Designing a minibinder against an Hpt domain-containing protein

The target was an Hpt domain-containing protein from Hyphomicrobiales, and the sequence used may represent just one domain of it. Its binding site was a largely helical surface on which hydrophobic side chains lay among charged ones.

Target sequence: MDESKFAERIARIRARFAAKLADKIQQTDAALPHMAGDGSDAVEAVATAYRQFHDVCGIGATVGFEATGRLARNLDAILVGPFRDHRGLAADELVKLKEALESLRIGARTEMQSKDSNRELAN

Starting minibinder, 75 residues: SSSSSESSDEDLKKELKEFLPDMIDYIDKLIKRLIKLKSSSSKSSSTEEKIKSLKKVLKRVIKFVKKIRKFFYGQ

A model of the two together, with the target as the first chain:
């Protein structure tokens, strides 16, 4: 493997991460009305979102989307308690999650557009 | 299971895991090239620039390996 092949594999991994993240943000935004309360639907929606954004934290930092990873950590921090306690979100937690999700959407788009423009590995 | 659960990060994690041995092999190649350059008879400024450049690439690849290992194995 040479430097150009290494760069190509990194670029492919980043592109797949970005596409999957866009799907996760959309799915979580659509799920927000179902995350409140004590029902099994809310518990399941919280668990799904937690697992998704817990991975985004680690993978984002790993592949060089560090701002995205930091923003995803804000969602992780809101979700970890409800996830561990097998409960839906309280009203204040839902408000915080909506705000964190919007911040992540905007910040991820900004970071990923910046990295694409710089051709990330052709520096 | 739904296609949405199938499209989670599991495929991406698998790709990162599979990349890890290729990165380790690449590190080995970079080290061997670096050793050859340092043991060559010529000590020109051009050779020193090549050594500096290889060290920078090597540091970057090692940093990636460390991040992947931390993510999958907890460091």
């Amino acid at each position: 493997m040479d430097e150009s092949k290494f760069a190509e594999r990194i670029a492919r991994i980043r592109a797949r991460f970005a596409a999957k993240l866009a799907d996760k943000i959309q799915q979580t935004d659509a799920a927000l009305p179902h995350m409140a309360g004590d029902g099994s639907d809310a518990v399941e929606a919280v668990a799904t979102a937690y697992r998704q954004f817990h991975d985004v934290c680690g993978i984002g930092a790993t592949v060089g989307f560090e701002a995205t990873g930091r923003l995803a950590r804000n969602l992780d921090a809101i979700l970890v308690g409800p996830f561990r306690d097998h409960r839906g979100l309280a009203a204040d937690e839902l408000v915080k999650l909506k705000e964190a999700l919007e911040s992540l959407r905007i910040g991820a788009r900004t970071e990923m557009q910046s990295k694409d423009s710089n051709r990330e590995l052709a520096n | 299971s739904s296609s949405s659960s199938e499209s989670s990060d599991e495929d991406l994690k698998k790709e990162l895991k599979e990349f890890l041995p290729d990165m380790i092999d690449y590190i080995d190649k970079l080290i061997k090239r670096l050793i050859k350059l340092k043991s060559s008879s010529s000590k020109s400024s051009s050779t020193e620039e090549k050594i500096k450049s290889l060290k920078k690439v090597l540091k970057r690849v090692i940093k990636f390996v460390k991040k992947i290992r931390k993510f999958f194995y907890g460091q």

All structures and effects on binding described here were predicted by computer, and none was measured.

The starting binder met the target with two helices. On helix 1, binder L12, L16, F19, M23 and Y26 covered a patch that included target F6, I10, I13 and F17, while binder D9, K13, E15 and D22 formed salt bridges. On helix 2, binder V61 and F64 lay against target F6, and binder K67 and F71 reached target T62 and I59, respectively. Each candidate was made from the best design so far, called the baseline, and compared with it. All replacements were in the binder.

The first candidate, D9N+E15W, was predicted to bind about as well as the start. On helix 1, binder D9 had paired with target K24 but sat near the like-charged target D55. Neutral asparagine removed that repulsion and hydrogen-bonded to target K24 and the backbone of target Q52. Tryptophan kept contact with target I13 and R16 but gave up the salt bridge to the latter. Gains and losses may have cancelled, and neither replacement was kept.

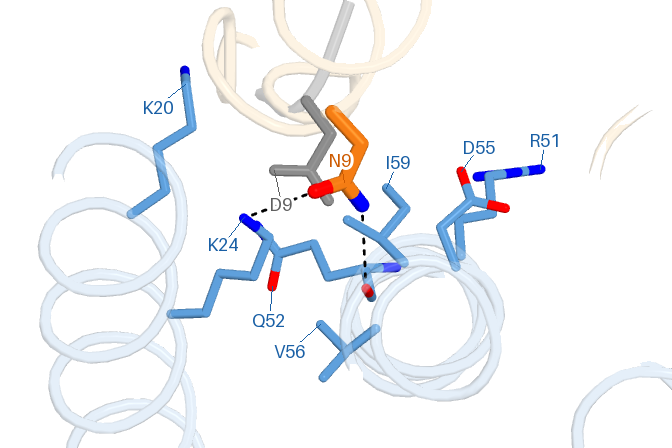
D9N near target K24, Q52, D55 and I59, with the old side chain in gray, the new one in orange and target residues in blue. In every panel, a dashed line is a polar contact in that particular model; the description keeps to bonds found in a majority of the models.

E18L+V61Y underperformed in silico. Binder position 18 only grazed target R9 with either side chain, and tyrosine at 61 rested against target F6 as valine had. The larger ring may have fitted less comfortably, but the contacts did not reveal the cause.

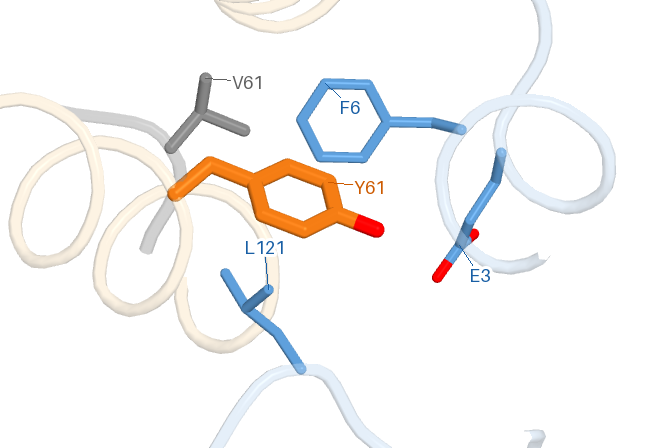
V61Y beside target E3, F6 and L121.

K29Y left predicted binding essentially unchanged. The lysine, on helix 1, had only brushed target M1, and tyrosine found no lasting partner, which suggested a position peripheral to the interface.

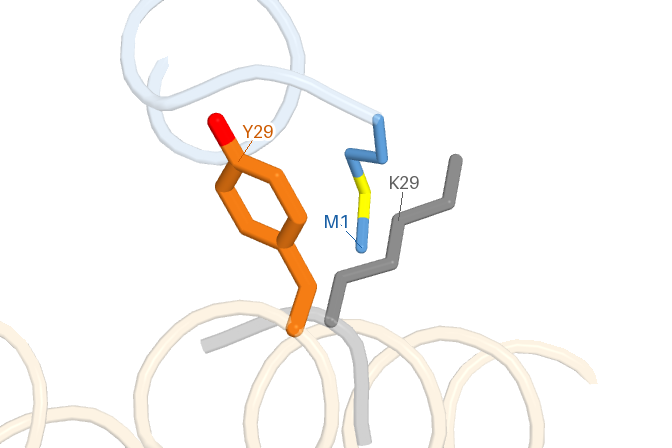
K29Y with target M1.

F19K was predicted to impair binding. Binder F19 had nestled among target M1, F6, R9, I10 and I13. Lysine retained only target R9, placing one positive charge beside another. Lost hydrophobic contact and added repulsion could both have contributed.

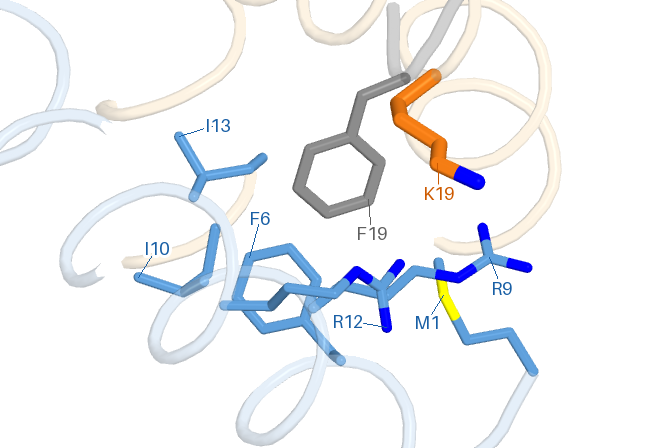
F19K among target F6, R9, I10 and I13.

F19D+K29A performed on a par with the baseline in silico. Aspartate also surrendered the ring's hydrophobic contacts, but it formed a salt bridge with target R9, while alanine at 29 made no steady contact. The contrast with lysine suggested that a complementary charge could offset loss of the ring, although F19D was not tried alone.

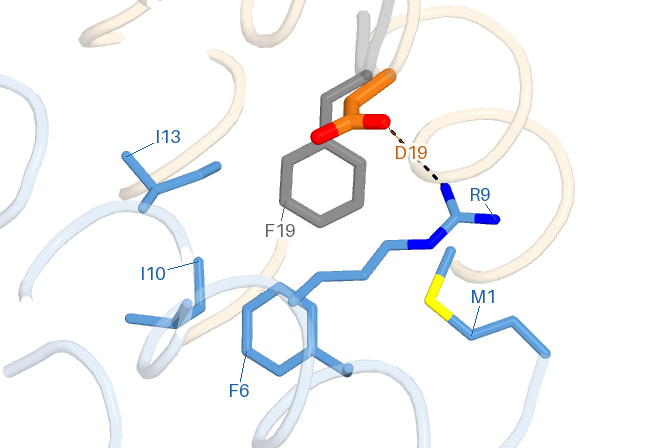
F19D among target F6, R9, I10 and I13.

For E15D+K29R, the predicted effect was neutral. The shorter acid at binder position 15 preserved the salt bridge to target R16 but no longer reached target I13. Arginine at 29 added a hydrogen bond to the backbone of target M1. These small changes may have balanced, and the starting design remained the baseline.

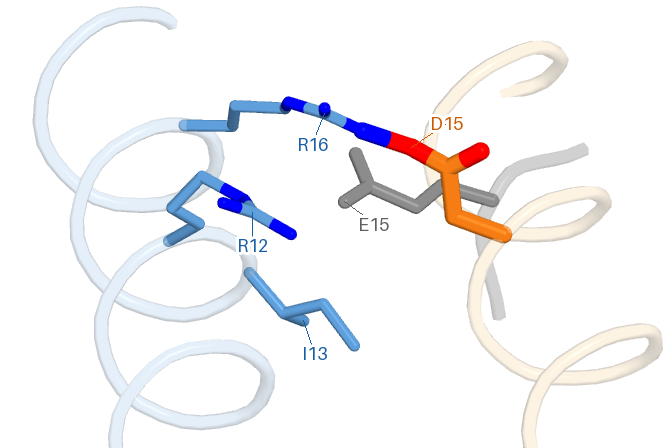
E15D near target R12, I13 and R16.

D9F+R60T was predicted to bind more tightly. Phenylalanine gave up the salt bridge to target K24, removed the repulsion with target D55, and settled among target F17, K20, K24, D55, V56 and I59. An aromatic ring plausibly suited these surroundings, since even lysines offer long hydrocarbon stems.

On helix 2, threonine met target L121, whereas binder R60 had lacked a steady partner. Binder V57 also gained contact with target E3, as it had in several discarded candidates. The ring made the more extensive new contacts, but the two contributions could not be separated. Both replacements entered the baseline.

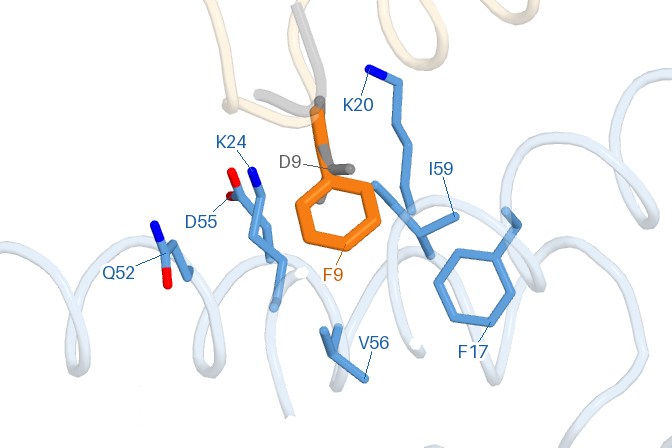
D9F among target F17, K20, K24, D55, V56 and I59.

L16R was predicted to bind far more weakly than this new baseline. The leucine, on helix 1, had lain against target I13 and V63. Arginine kept target I13 and hydrogen-bonded to the backbone of target T62, but lost target V63, and binder L12 parted from target I13. New contacts from helix 2 did not compensate. A likely explanation was the cost of taking a charged group out of water into a hydrophobic region.

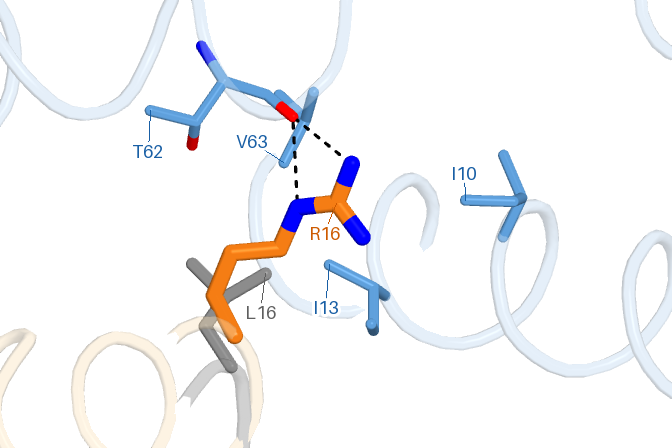
L16R near target I10, I13, T62 and V63.

F64L made little difference to predicted binding and was not kept. Leucine touched target F6 and I10 just as phenylalanine had, so an aliphatic side chain appeared sufficient at this helix 2 position when its neighbours were unchanged.

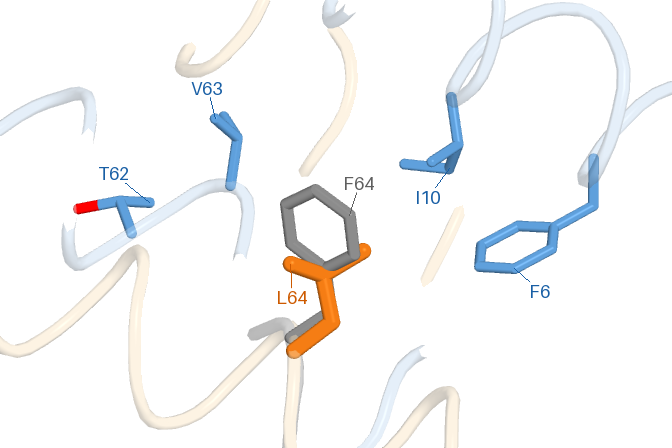
F64L with target F6, I10, T62 and V63.

D22M+M23L roughly matched the baseline in silico. Methionine at binder position 22 exchanged a salt bridge with target R9 for glancing contact with target M1 and R9, while leucine at 23 maintained the contact with target F6. That salt bridge seemed dispensable in this setting.

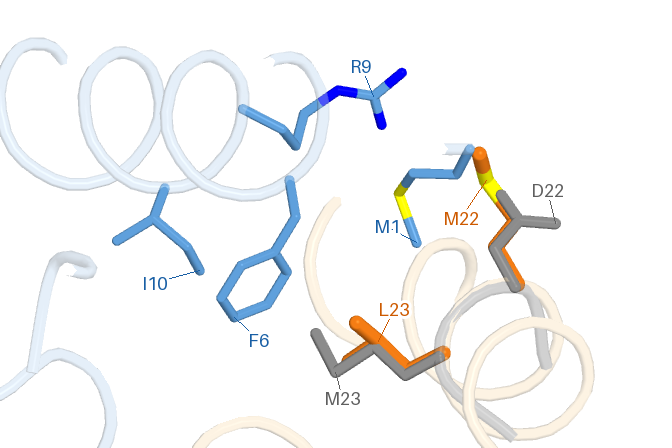
D22M+M23L near target M1, F6, R9 and I10.

E15Y+I68V was predicted to bind neither better nor worse. Tyrosine stayed against target I13 and traded salt bridges with target R12 and R16 for a hydrogen bond to target R9, while binder L16 lost touch with target I13. Position 68 only skimmed target T62 before and after. Once again, binder position 15 appeared tolerant of change.

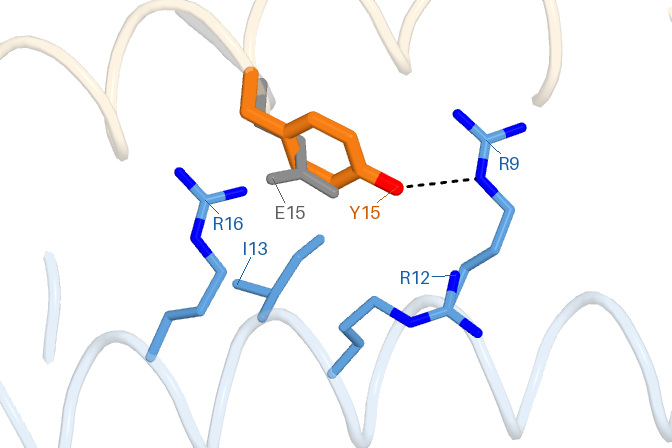
E15Y beside target R9, R12, I13 and R16.

The predicted effect of V61Y+F71Q was negative. Tyrosine still met target F6, but binder F64 no longer did. Farther along helix 2, binder F71 had covered target G58 and I59, and the polar glutamine reached only G58. Either change could have been responsible, although V61Y had now appeared in two candidates that underperformed.

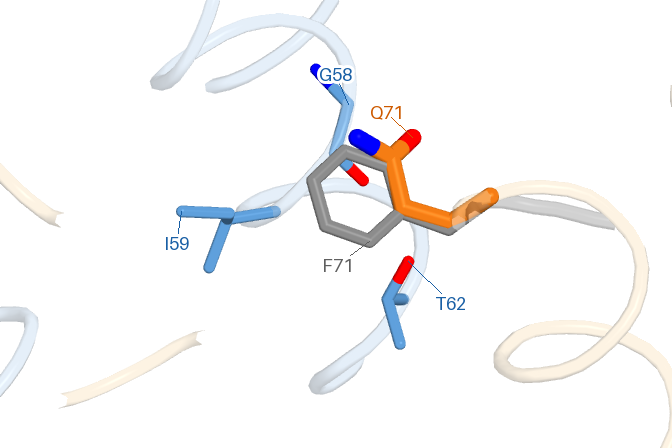
F71Q near target G58, I59 and T62.

D22M+V61P was predicted to bind worse. Methionine lay against target M1 in place of the salt bridge to target R9, which paired with binder E15 instead. Proline preserved the contact with target F6, but it lacks the backbone amide hydrogen that helps hold a helix together. Because D22M had been tolerated in another pairing, strain in helix 2 was the more plausible cause.

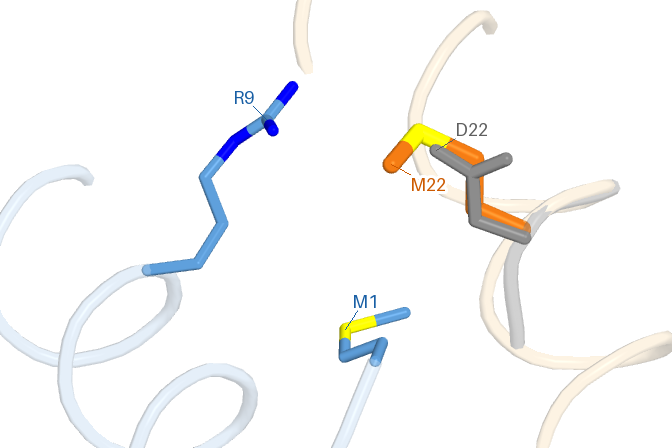
D22M with target M1 and R9.

K67R outperformed the baseline in silico. The lysine, on helix 2, had rested on target T62 and formed a salt bridge with target E66. Arginine kept T62 and exchanged that bridge for a hydrogen bond to target N123, perhaps helped by its longer reach and broad guanidinium group. Elsewhere, binder L16 gained target T62 and binder F19 lost target I13. K67R was carried forward alongside D9F+R60T.

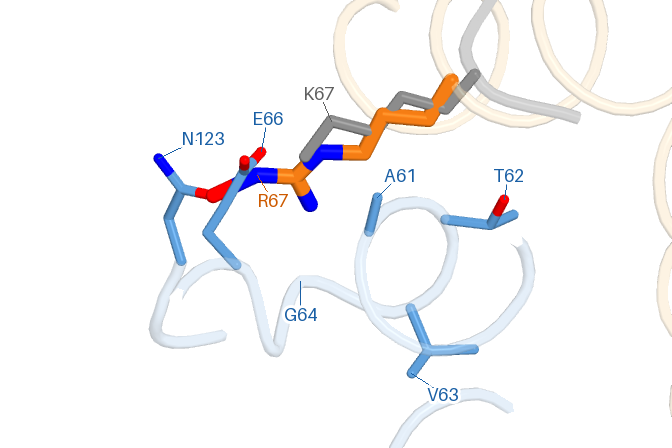
K67R near target A61, T62, E66 and N123.

R67M was predicted to weaken binding. Methionine lay against target A61 and T62 but lost the hydrogen bond to target N123, and binder F19 regained target I13. The result supported the inference that arginine's polar tip mattered beyond the contact made by its stem.

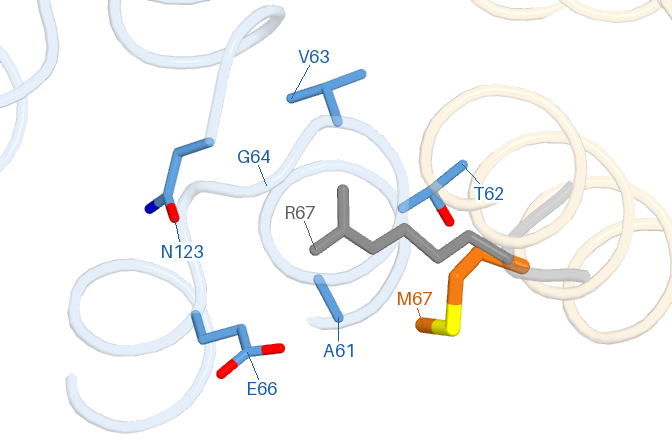
R67M near target A61, T62, E66 and N123.

L16Y+F64Y underperformed the baseline in silico. Tyrosine at binder position 16 retained target I13, T62 and V63 and added a hydrogen bond to the T62 backbone. Tyrosine at 64 kept target F6 and I10 but lost target V63. Extra bulk or hydroxyl groups may have suited this hydrophobic region poorly, though neither replacement was isolated.

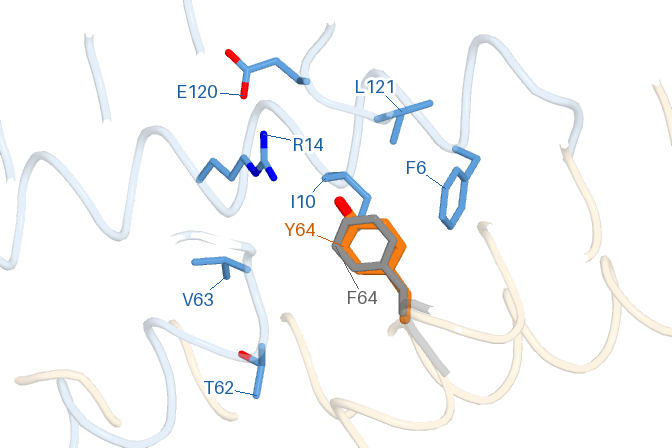
F64Y among target F6, I10, V63 and L121.

For V61S+F64L, the predicted effect was strongly negative. The small, polar serine scarcely reached target F6, and leucine lost target F6 and V63 while keeping I10 and gaining L121. Binder L12 and L16 also separated from target K20 and T62, respectively. Since F64L alone had been neutral on the previous baseline, the loss probably arose from serine, or from both replacements uncovering target F6 together.

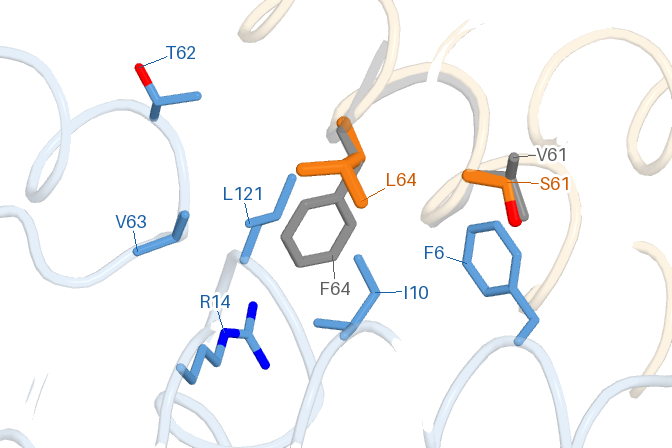
V61S+F64L with target F6, I10, V63 and L121.

T60V+V61R was predicted to impair binding. Valine touched target L121 as threonine had, and arginine stayed against target F6 while adding a salt bridge to target E3. On helix 1, however, binder L12 and L16 again lost target K20 and T62. Accommodating the long arginine may have shifted the binder, although a role for T60V could not be excluded.

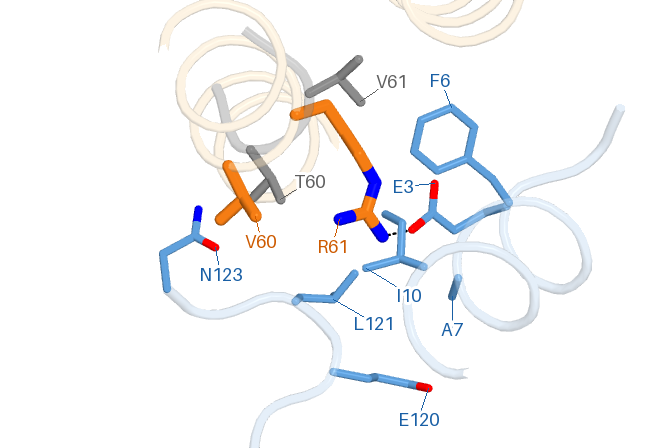
T60V+V61R near target E3, F6, I10 and L121.

The best design overall therefore carried D9F+R60T+K67R. It was predicted to bind far better than the starting minibinder, and its interface was modelled with confidence.

Final sequence: SSSSSESSFEDLKKELKEFLPDMIDYIDKLIKRLIKLKSSSSKSSSTEEKIKSLKKVLKTVIKFVKRIRKFFYGQ

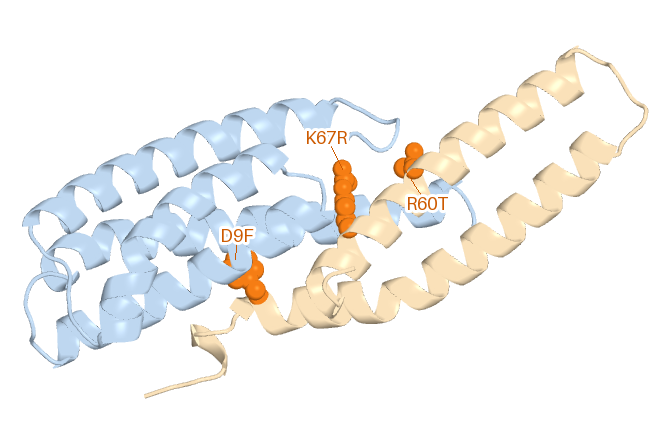
The final complex, with the target in pale blue, the binder in pale orange and the side chains from D9F+R60T+K67R as orange spheres.

Taken together, the predictions favored a hydrophobic face spanning both binder helices. On helix 1, this meant phenylalanine at 9 against target F17, V56 and I59, and leucine at 16 against target I13 and V63, accompanied by binder L12, F19, M23 and Y26. On helix 2, it meant compact valine at 61 and phenylalanine at 64 over target F6, with leucine tolerated at 64 as a single change. The favored design also had threonine at 60, whose benefit was seen only together with D9F, hydrogen-bonding arginine at 67 toward target N123, and phenylalanine at 71 over target G58 and I59. Binder positions 15, 22 and 29 allowed more variety.

The predictions disfavored arginine at binder position 16, lysine at 19 beside target R9, methionine at 67, and paired tyrosines at 16 and 64. Every candidate that replaced binder V61 also underperformed, though each carried a second replacement. Around positions 16 and 61, keeping the existing aliphatic side chains was consistently favored over designs that offered an extra hydrogen bond or salt bridge.